The target is a KANL3/Tex30 alpha/beta hydrolase-like domain-containing protein from Actinomycetota.

Target sequence: MKPKGLILFHGAGGNRDHGTFLDIERLIDIPILRYNFAYREANAKRPPPRADRLIEEVGEVAASFAEKLSVPQSSLVIGGRSMGGRVASMAVANGLPARGLVLLSYPFHPPGKPESLRVNHLHRIRRPTILISGDRDPFGSPQLLRHYAKWISSEVSIHILDGQNHNPKDTSKIIGPLFKWLYSLR

Starting binder: PSEEELDQFDEYLADLQGFFRDDFSDAIKDLASKEEREKLKKIAFAAFDKKLKEKKKKYLKENP

Predicted structure:
């Protein structure tokens, strides 16, 4: 089934106006929702609430956007950058309907705490998934990414960006793989 | 705070750090020699990191 829409969730310190999100919306011709979590709307300096509250919000937003487009939730690709991708992945792992999952700079662990892994839910993801991360990302090495992507119970597309950190600057290296992956979903 | 809450707060601080470092680098890219820009980055990044440590201290005090 071709994707009928895409929802993008921002990272913990970010917002809907992240440059990669703007470029995705400009260059990819399906309906795209760049979403601001409620904590970001109220105060740009406020830290995010607990992950379980954000997961609930992901579910509510997915239902609302599907209704707006008059499409099934299972036809929407969801994901995001860093925290946003992580909570979207947890929602999908918990049964949220989705066509596929986009994980930009997935935060496997906090910087300096490689033992604090956020991977236990990955084996419950049964939707096509794309992972795009920089090879200098302090939240997770290419080795960690390749290892734990195998835990995802569906097809996974992996793209490691040369010389990029947790916030890759060369969006052309994100847009190309994302575009090809999106249009490979039938 | 729980370990999960601490990890999420650290993720938040890392995002703020990265955005600041990028914005500062862009703001000074045309102002001085490469050598002078690296000196300015070192000072600014250290100052901002200190603010992030203070922000974490406040968070821990307010969330025992």
């Amino acid at each position: 089934m071709k994707p009928k829409g895409l929802i993008l969730f921002h990272g913990a310190g970010g917002n809907r106006d992240h440059g990669t999100f703007l470029d995705i919306e400009r260059l990819i011709d399906i309906p795209i929702l760049r979403y601001n979590f409620a904590y970001r709307e109220a105060n740009a300096k406020r830290p995010p609430p607990r992950a379980d509250r954000l997961i609930e919000e992901v579910g509510e937003v997915a239902a609302s956007f599907a209704e707006k487009l008059s499409v099934p939730q299972s036809s929407l690709v969801i994901g995001g950058r860093s925290m946003g991708g992580r909570v979207a992945s947890m929602a999908v792992a918990n049964g949220l309907p989705a066509r596929g999952l986009v994980l930009l700079s997935y935060p496997f662990h906090p910087p300096g705490k490689p033992e604090s892994l956020r991977v236990n839910h990955l084996h419950r993801i049964r939707r096509p998934t794309i992972l795009i991360s920089g090879d200098r990302d302090p939240f997770g090495s290419p080795q960690l990414l390749r290892h734990y992507a195998k835990w995802i119970s569906s097809e996974v597309s992996i793209h490691i960006l040369d010389g990029q950190n947790h916030n890759p600057k060369d969006t052309s290296k994100i847009i190309g793989p994302l575009f090809k992956w999106l249009y490979s979903l039938r | 705070p729980s370990e999960e809450e601490l990890d999420q707060f650290d993720e938040y601080l890392a995002d703020l750090q990265g955005f600041f470092r990028d914005d500062f680098s862009d703001a000074i890219k045309d102002l001085a020699s490469k050598e002078e820009r690296e000196k300015l980055k070192k000072i600014a990044f250290a100052a901002f990191d200190k603010k992030l440590k203070e922000k974490k201290k406040k968070y821990l005090k307010e969330n025992p």

Every structure and binding outcome here is a computer prediction, not a measurement.

The first trial makes p.Gln8Met in the binder's first helix, where Gln8 lies against target Pro48 and Met83 and hydrogen-bonds to Arg86 and the Pro49 backbone. The substitution is predicted to favor binding, and the variant becomes the reference, the design to beat. Met8 gives up the hydrogen bonds but stays against Pro48 and Met83, suggesting that this spot suits a nonpolar side chain.

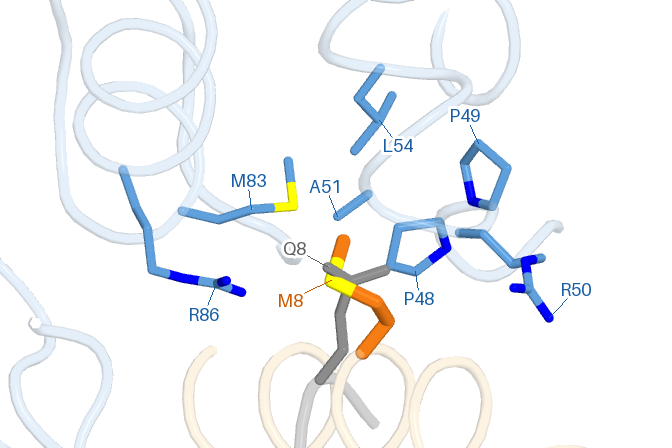
Binder p.Gln8Met near target Pro48, Met83 and Arg86, with the old side chain gray, the new one orange and target residues blue. In every panel, a dashed line is a polar contact in that particular model; some don't hold up in repeat predictions, and the text doesn't count them.

Trial 2 combines p.Asp10Tyr and p.Tyr12Val. Binder Asp10 only grazes target Lys113, while Tyr12 rests against target Ala12, Gly13, Pro47 and Pro48. Predicted affinity trails the reference by a wide margin, so both are discarded. The variant has no reliable placement on the target. Valine may be too short to replace the ring, but the substitutions cannot be judged separately.

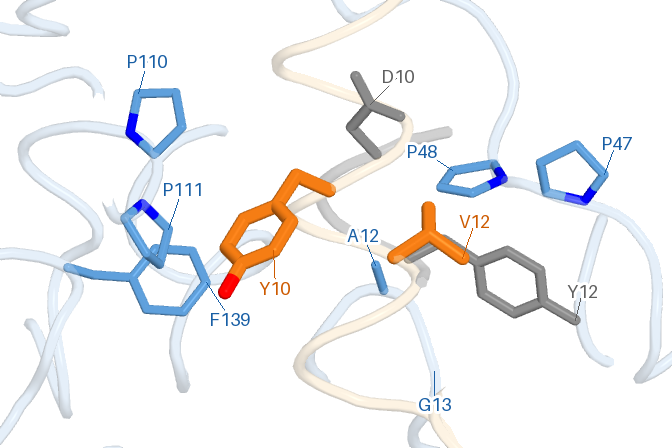
Binder p.Asp10Tyr and p.Tyr12Val near target Gly13, Pro47, Pro48 and Pro110.

Trial 3 pairs p.Asp7Glu with p.Glu11Ser. Binder Asp7 forms a salt bridge with target Arg118. Glu11 bridges to target Arg86 and Arg118, hydrogen-bonds to Ser82 and the Met83 backbone, and touches Ala12, Met83, Pro107 and Phe139. This variant is expected to bind much worse and is dropped. Glu7 reaches both arginines, but Ser11 hardly meets the target. Losing the glutamate's reach and charge at position 11 is the likelier cause.

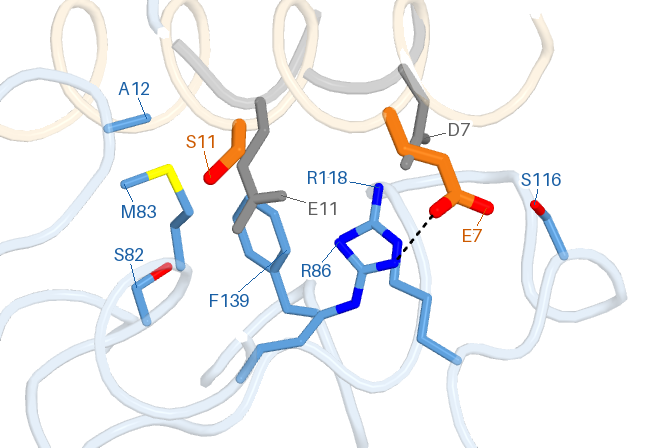
Binder p.Asp7Glu and p.Glu11Ser near target Ser82, Met83, Arg86 and Arg118.

Trial 4 makes p.Asp10Leu and p.Asp15Asn. Binder Asp10 brushes target Lys113, while Asp15 forms a salt bridge with target Arg81 and hydrogen-bonds to the backbone of Ala12 and Gly13. Modelled engagement is greatly reduced, and the reference stands. No dependable bound arrangement emerges. Both substitutions remove negative charge near basic target residues, so either could be responsible.

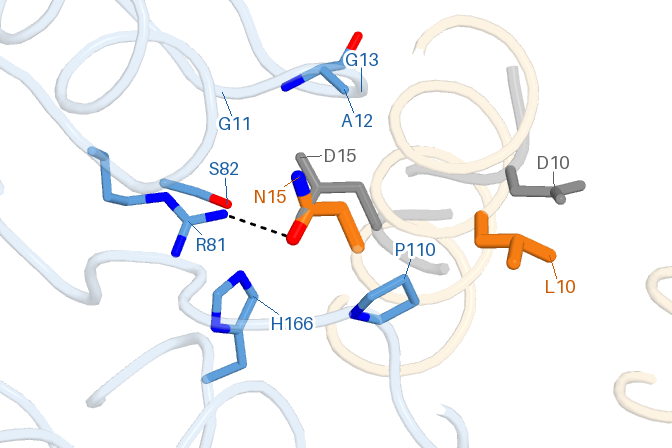
Binder p.Asp10Leu and p.Asp15Asn near target Gly13, Arg81 and Pro110.

Trial 5 tests p.Tyr12Ile alone, replacing the binder ring that lies across target Ala12, Gly13, Pro47 and Pro48. In silico, affinity declines sharply, and the substitution is not kept. The binder sits differently, and Ile12 finds no lasting contact. Greasiness alone seems insufficient here, probably because a branched side chain cannot cover these loops as a flat ring does.

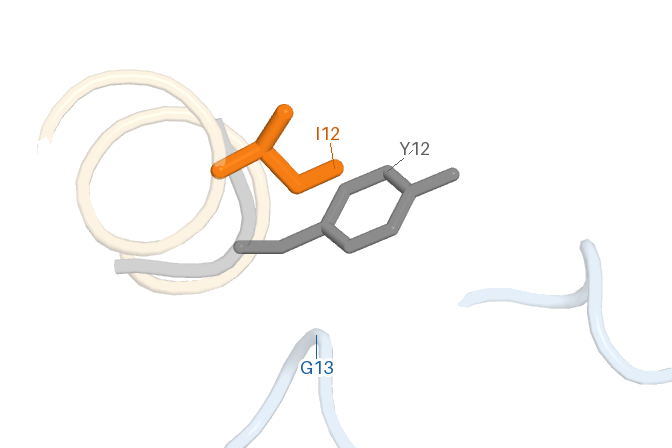
Binder p.Tyr12Ile near target Gly13, with the old binder laid onto the new pose.

Trial 6 joins p.Tyr12Arg, at the same ring, with p.Phe19Ile. Binder Phe19 contacts target Gly13, Gly14, His18, Arg81 and Asn167. The prediction is a much worse binder, which is set aside. Its position on the target is uncertain. Arginine brings positive charge to an already basic region, though the simultaneous loss of two aromatic rings prevents a firm explanation.

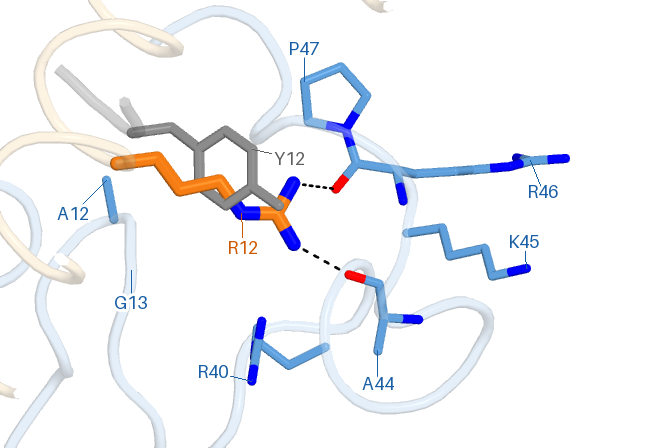
Binder p.Tyr12Arg near target Arg40, Lys45, Arg46 and Pro47.

Trial 7 isolates p.Asp15Asn, at the binder aspartate that links target Arg81 with the Ala12 and Gly13 backbone. The substitution is computed to be strongly unfavorable, so Asp15 stays. Asn15 manages a hydrogen bond to Arg81 but loses the salt bridge and backbone bonds. Since the two side chains are nearly the same size, the charged carboxylate appears to be what matters.

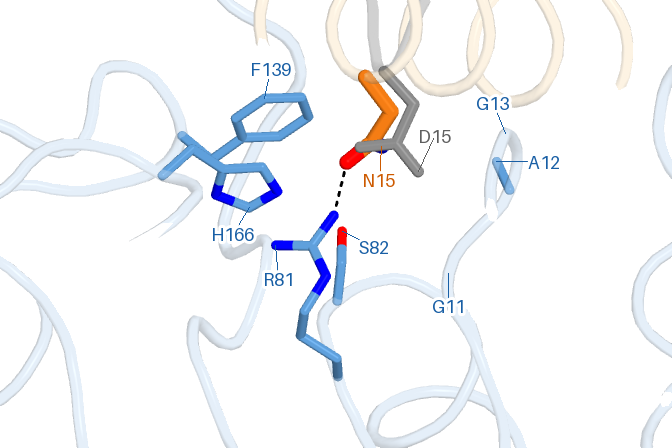
Binder p.Asp15Asn near target Ala12, Gly13 and Arg81.

Trial 8 makes p.Glu4Asp and p.Tyr12Leu. Binder Glu4 forms a salt bridge with target Arg50, and Tyr12 covers the Gly13 and Pro47 loops. Expected affinity falls far short of the reference, and neither is retained. The model cannot place this variant with confidence. Aspartate preserves the charge at position 4, so the missing tyrosine is the stronger suspect, as trial 5 suggests.

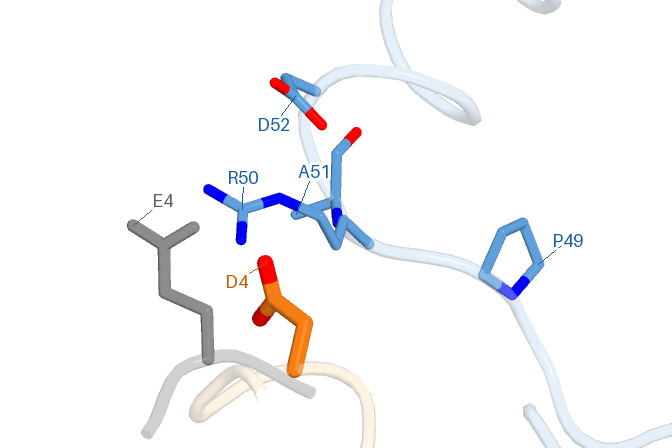
Binder p.Glu4Asp near target Arg50 and Ala51, with the variant laid onto the earlier design's pose.

Trial 9 introduces p.Phe19Met, where the binder's ring touches target Gly13, Gly14, His18, Arg81 and Asn167. The variant is predicted to bind about equally well, leaving the reference unchanged. Met19 keeps only the glycine contacts, which suggests that the ring's wider reach adds little.

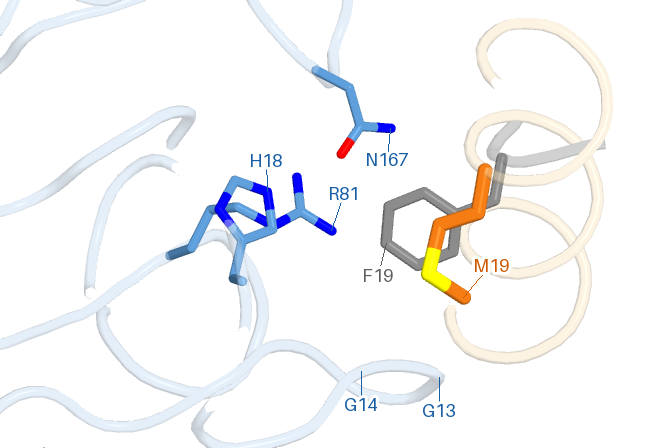
Binder p.Phe19Met near target Gly13, Gly14, His18 and Asn167.

Trial 10 makes p.Asp22Pro. Binder Asp22 hydrogen-bonds to target Asn165 and leans against Lys169. Modelled engagement improves, and this variant becomes the reference. Pro22 retains the Lys169 contact without the hydrogen bond, while binder Asp7 regains contact with target Pro110 and Lys113. Proline may subtly reposition the helix, but the local contacts do not explain the gain.

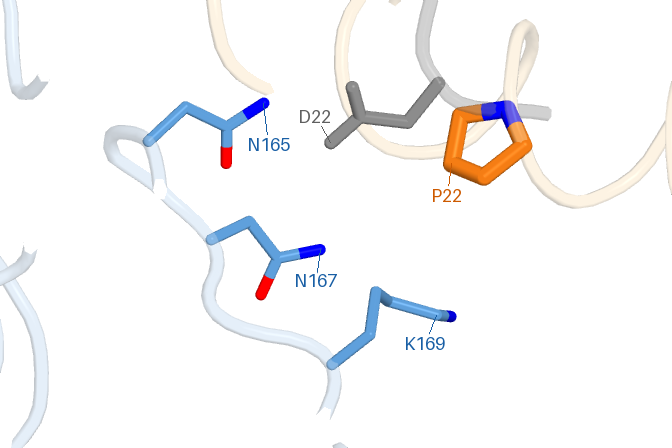
Binder p.Asp22Pro near target Asn165, Asn167 and Lys169.

Trial 11 tests p.Asp10Leu alone. In the current reference, binder Asp10 has no persistent target contact. Computed affinity drops steeply, and the substitution is rejected. No trustworthy pose is found, a result the contacts leave unexplained.

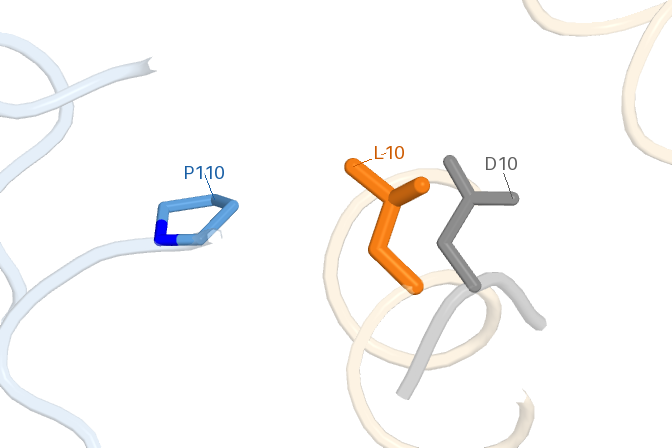
Binder p.Asp10Leu near target Pro110.

Trial 12 combines p.Glu5Lys and p.Asp23Ser. Binder Glu5 lies against target Arg50, while Asp23 makes no stable contact. This is probably a worse binder by prediction, and the reference holds. Neither new residue engages the target, and binder Phe19 loses touch with target Arg81 and Asn167. Repulsion between Lys5 and Arg50 is plausible, although the substitutions are not tested separately.

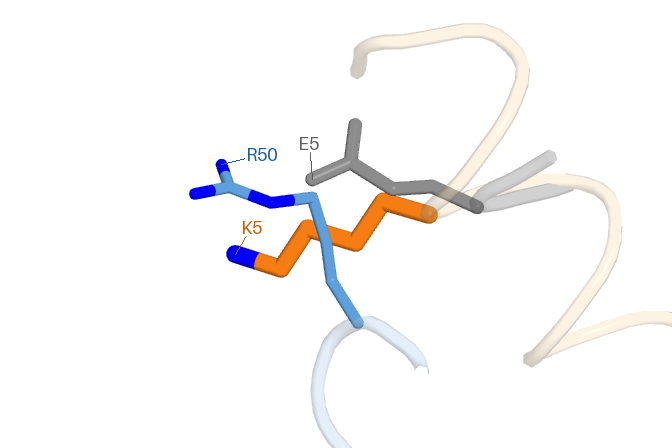
Binder p.Glu5Lys near target Arg50.

Trial 13 pairs p.Phe19Leu with p.Pro22Asp, restoring the starting residue at position 22. Binder Phe19 spans target Gly13, Gly14, His18, Arg81 and Asn167, and Pro22 touches Lys169. The pair is predicted to favor binding and is carried forward as the reference. Leu19 touches only Gly13, while Asp22 hydrogen-bonds to Asn167 and stays against Lys169. Binder Met8 gains target Ala51, and Asp10 forms a salt bridge with Lys113. A smaller residue at 19 may let the helix settle better, but neither substitution can take sole credit.

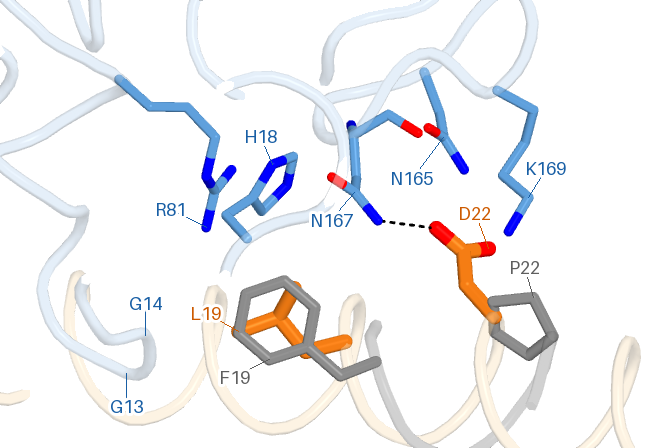
Binder p.Phe19Leu and p.Pro22Asp near target Gly13, His18, Asn167 and Lys169.

Trial 14 makes p.Glu5Asp, where binder Glu5 only skims target Arg50. Predicted affinity roughly equals that of the reference, which is retained. Asp5 forms a salt bridge with Arg50, but such a pairing at the edge of the interface may be worth little in competition with water.

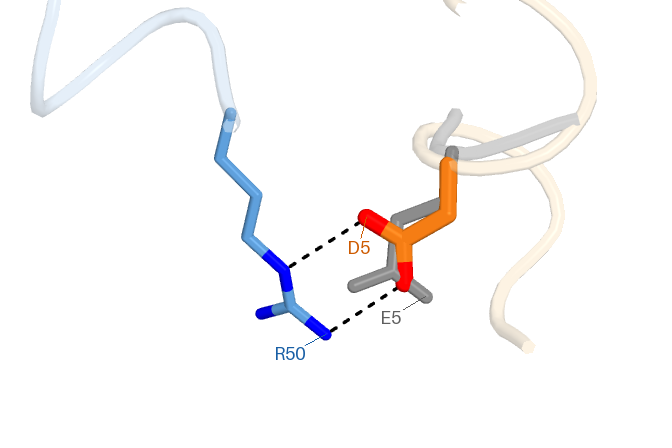
Binder p.Glu5Asp near target Arg50.

Trial 15 combines p.Asp10Leu with p.Lys53Glu. Binder Asp10 now pairs with target Lys113, while Lys53, in the second helix, has no regular target contact. The variant is expected to bind about the same and is not adopted. Leu10 lightly touches target Pro110 and Lys113, and Glu53 makes no lasting contact. The contrast with trial 11 could reflect the different reference or the added negative charge at 53, and the contacts cannot say which.

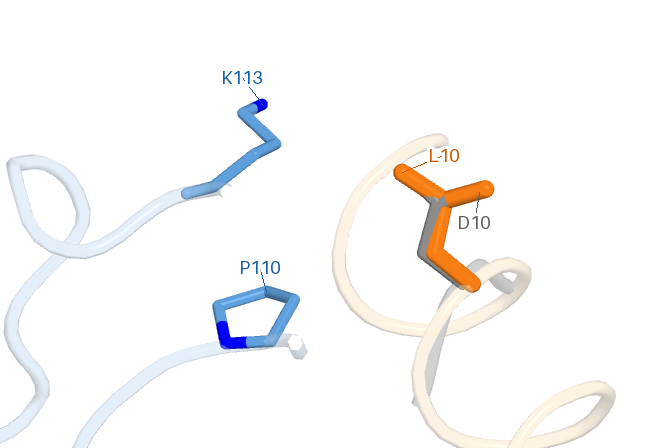
Binder p.Asp10Leu near target Pro110 and Lys113.

Trial 16 introduces p.Leu19Trp, where binder Leu19 rests on target Gly13. Modelled engagement is far weaker, so leucine stays. Trp19 only brushes target Gly13, Gly14 and His18. Binder Asp7 loses target Pro110 and Ser116, and Glu11 loses Phe139. Tryptophan seems too bulky for a site that accepts leucine, methionine and phenylalanine, and may disturb the helix's seating.

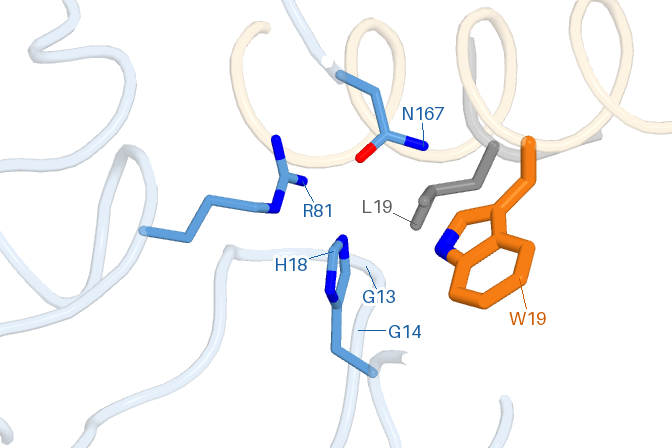
Binder p.Leu19Trp near target Gly13, Gly14 and His18.

Trial 17 makes p.Tyr12Met and p.Asp22Tyr. Binder Tyr12 covers target Ala12, Gly13, Pro47 and Pro48 and hydrogen-bonds to the Lys45 backbone, while Asp22 bonds to Asn167 and touches Lys169. In silico, affinity declines greatly, and both are discarded. The new residues keep the packing contacts but lose both hydrogen bonds. Because position 22 has already tolerated losing its bond, position 12 is the likelier cause, though Tyr22 may contribute.

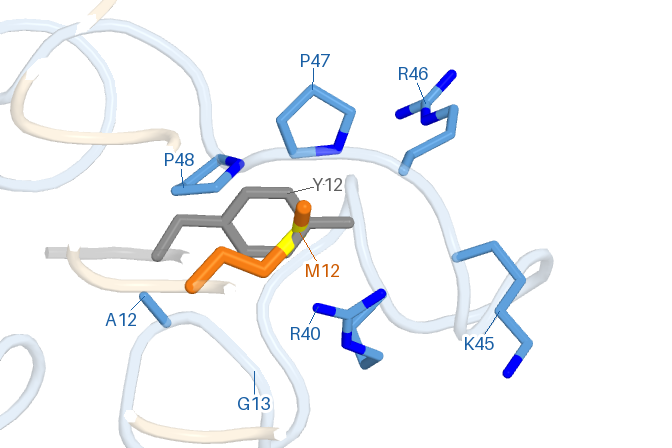
Binder p.Tyr12Met near target Gly13, Lys45, Pro47 and Pro48.

The best design overall comes from trial 13 and differs from the start by p.Gln8Met and p.Phe19Leu. It is predicted to bind far better than the starting binder, with a confidently modelled interface.

Final binder: PSEEELDMFDEYLADLQGLFRDDFSDAIKDLASKEEREKLKKIAFAAFDKKLKEKKKKYLKENP

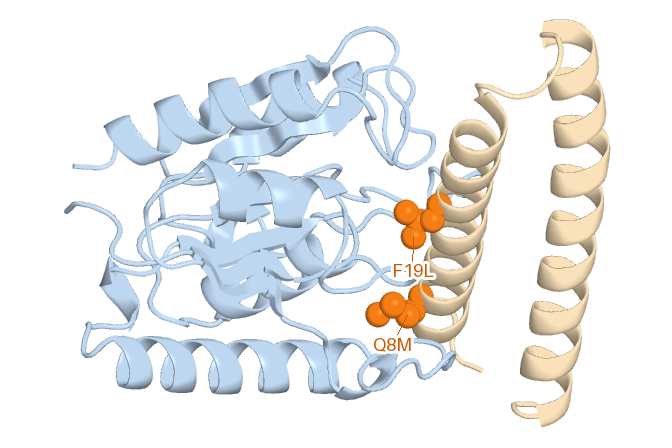
The whole final complex, with the target pale blue, the binder pale orange and side chains that differ from the start as orange spheres.

For this target, the predictions favor a helix anchored by binder positions 11, 12 and 15. They favor glutamate at 11, reaching target Arg86 and Arg118, and aspartate at 15, joining Arg81 to the Ala12 and Gly13 backbone. Tyrosine is preferred at 12, across Gly13, Pro47 and Pro48. Every variant replacing it fares far worse, although only isoleucine is tested alone.

Around this core, the predictions favor methionine at 8, against target Pro48, Ala51 and Met83, and a moderately sized nonpolar residue such as leucine at 19, beside Gly13. Position 22 accepts aspartate or proline, and aspartate is the safer choice at 10, near target Lys113. The predictions argue against neutralizing Asp15, replacing Tyr12 or putting tryptophan at 19 and, less certainly, against shortening Glu11 to serine or placing positive charge beside target Arg50.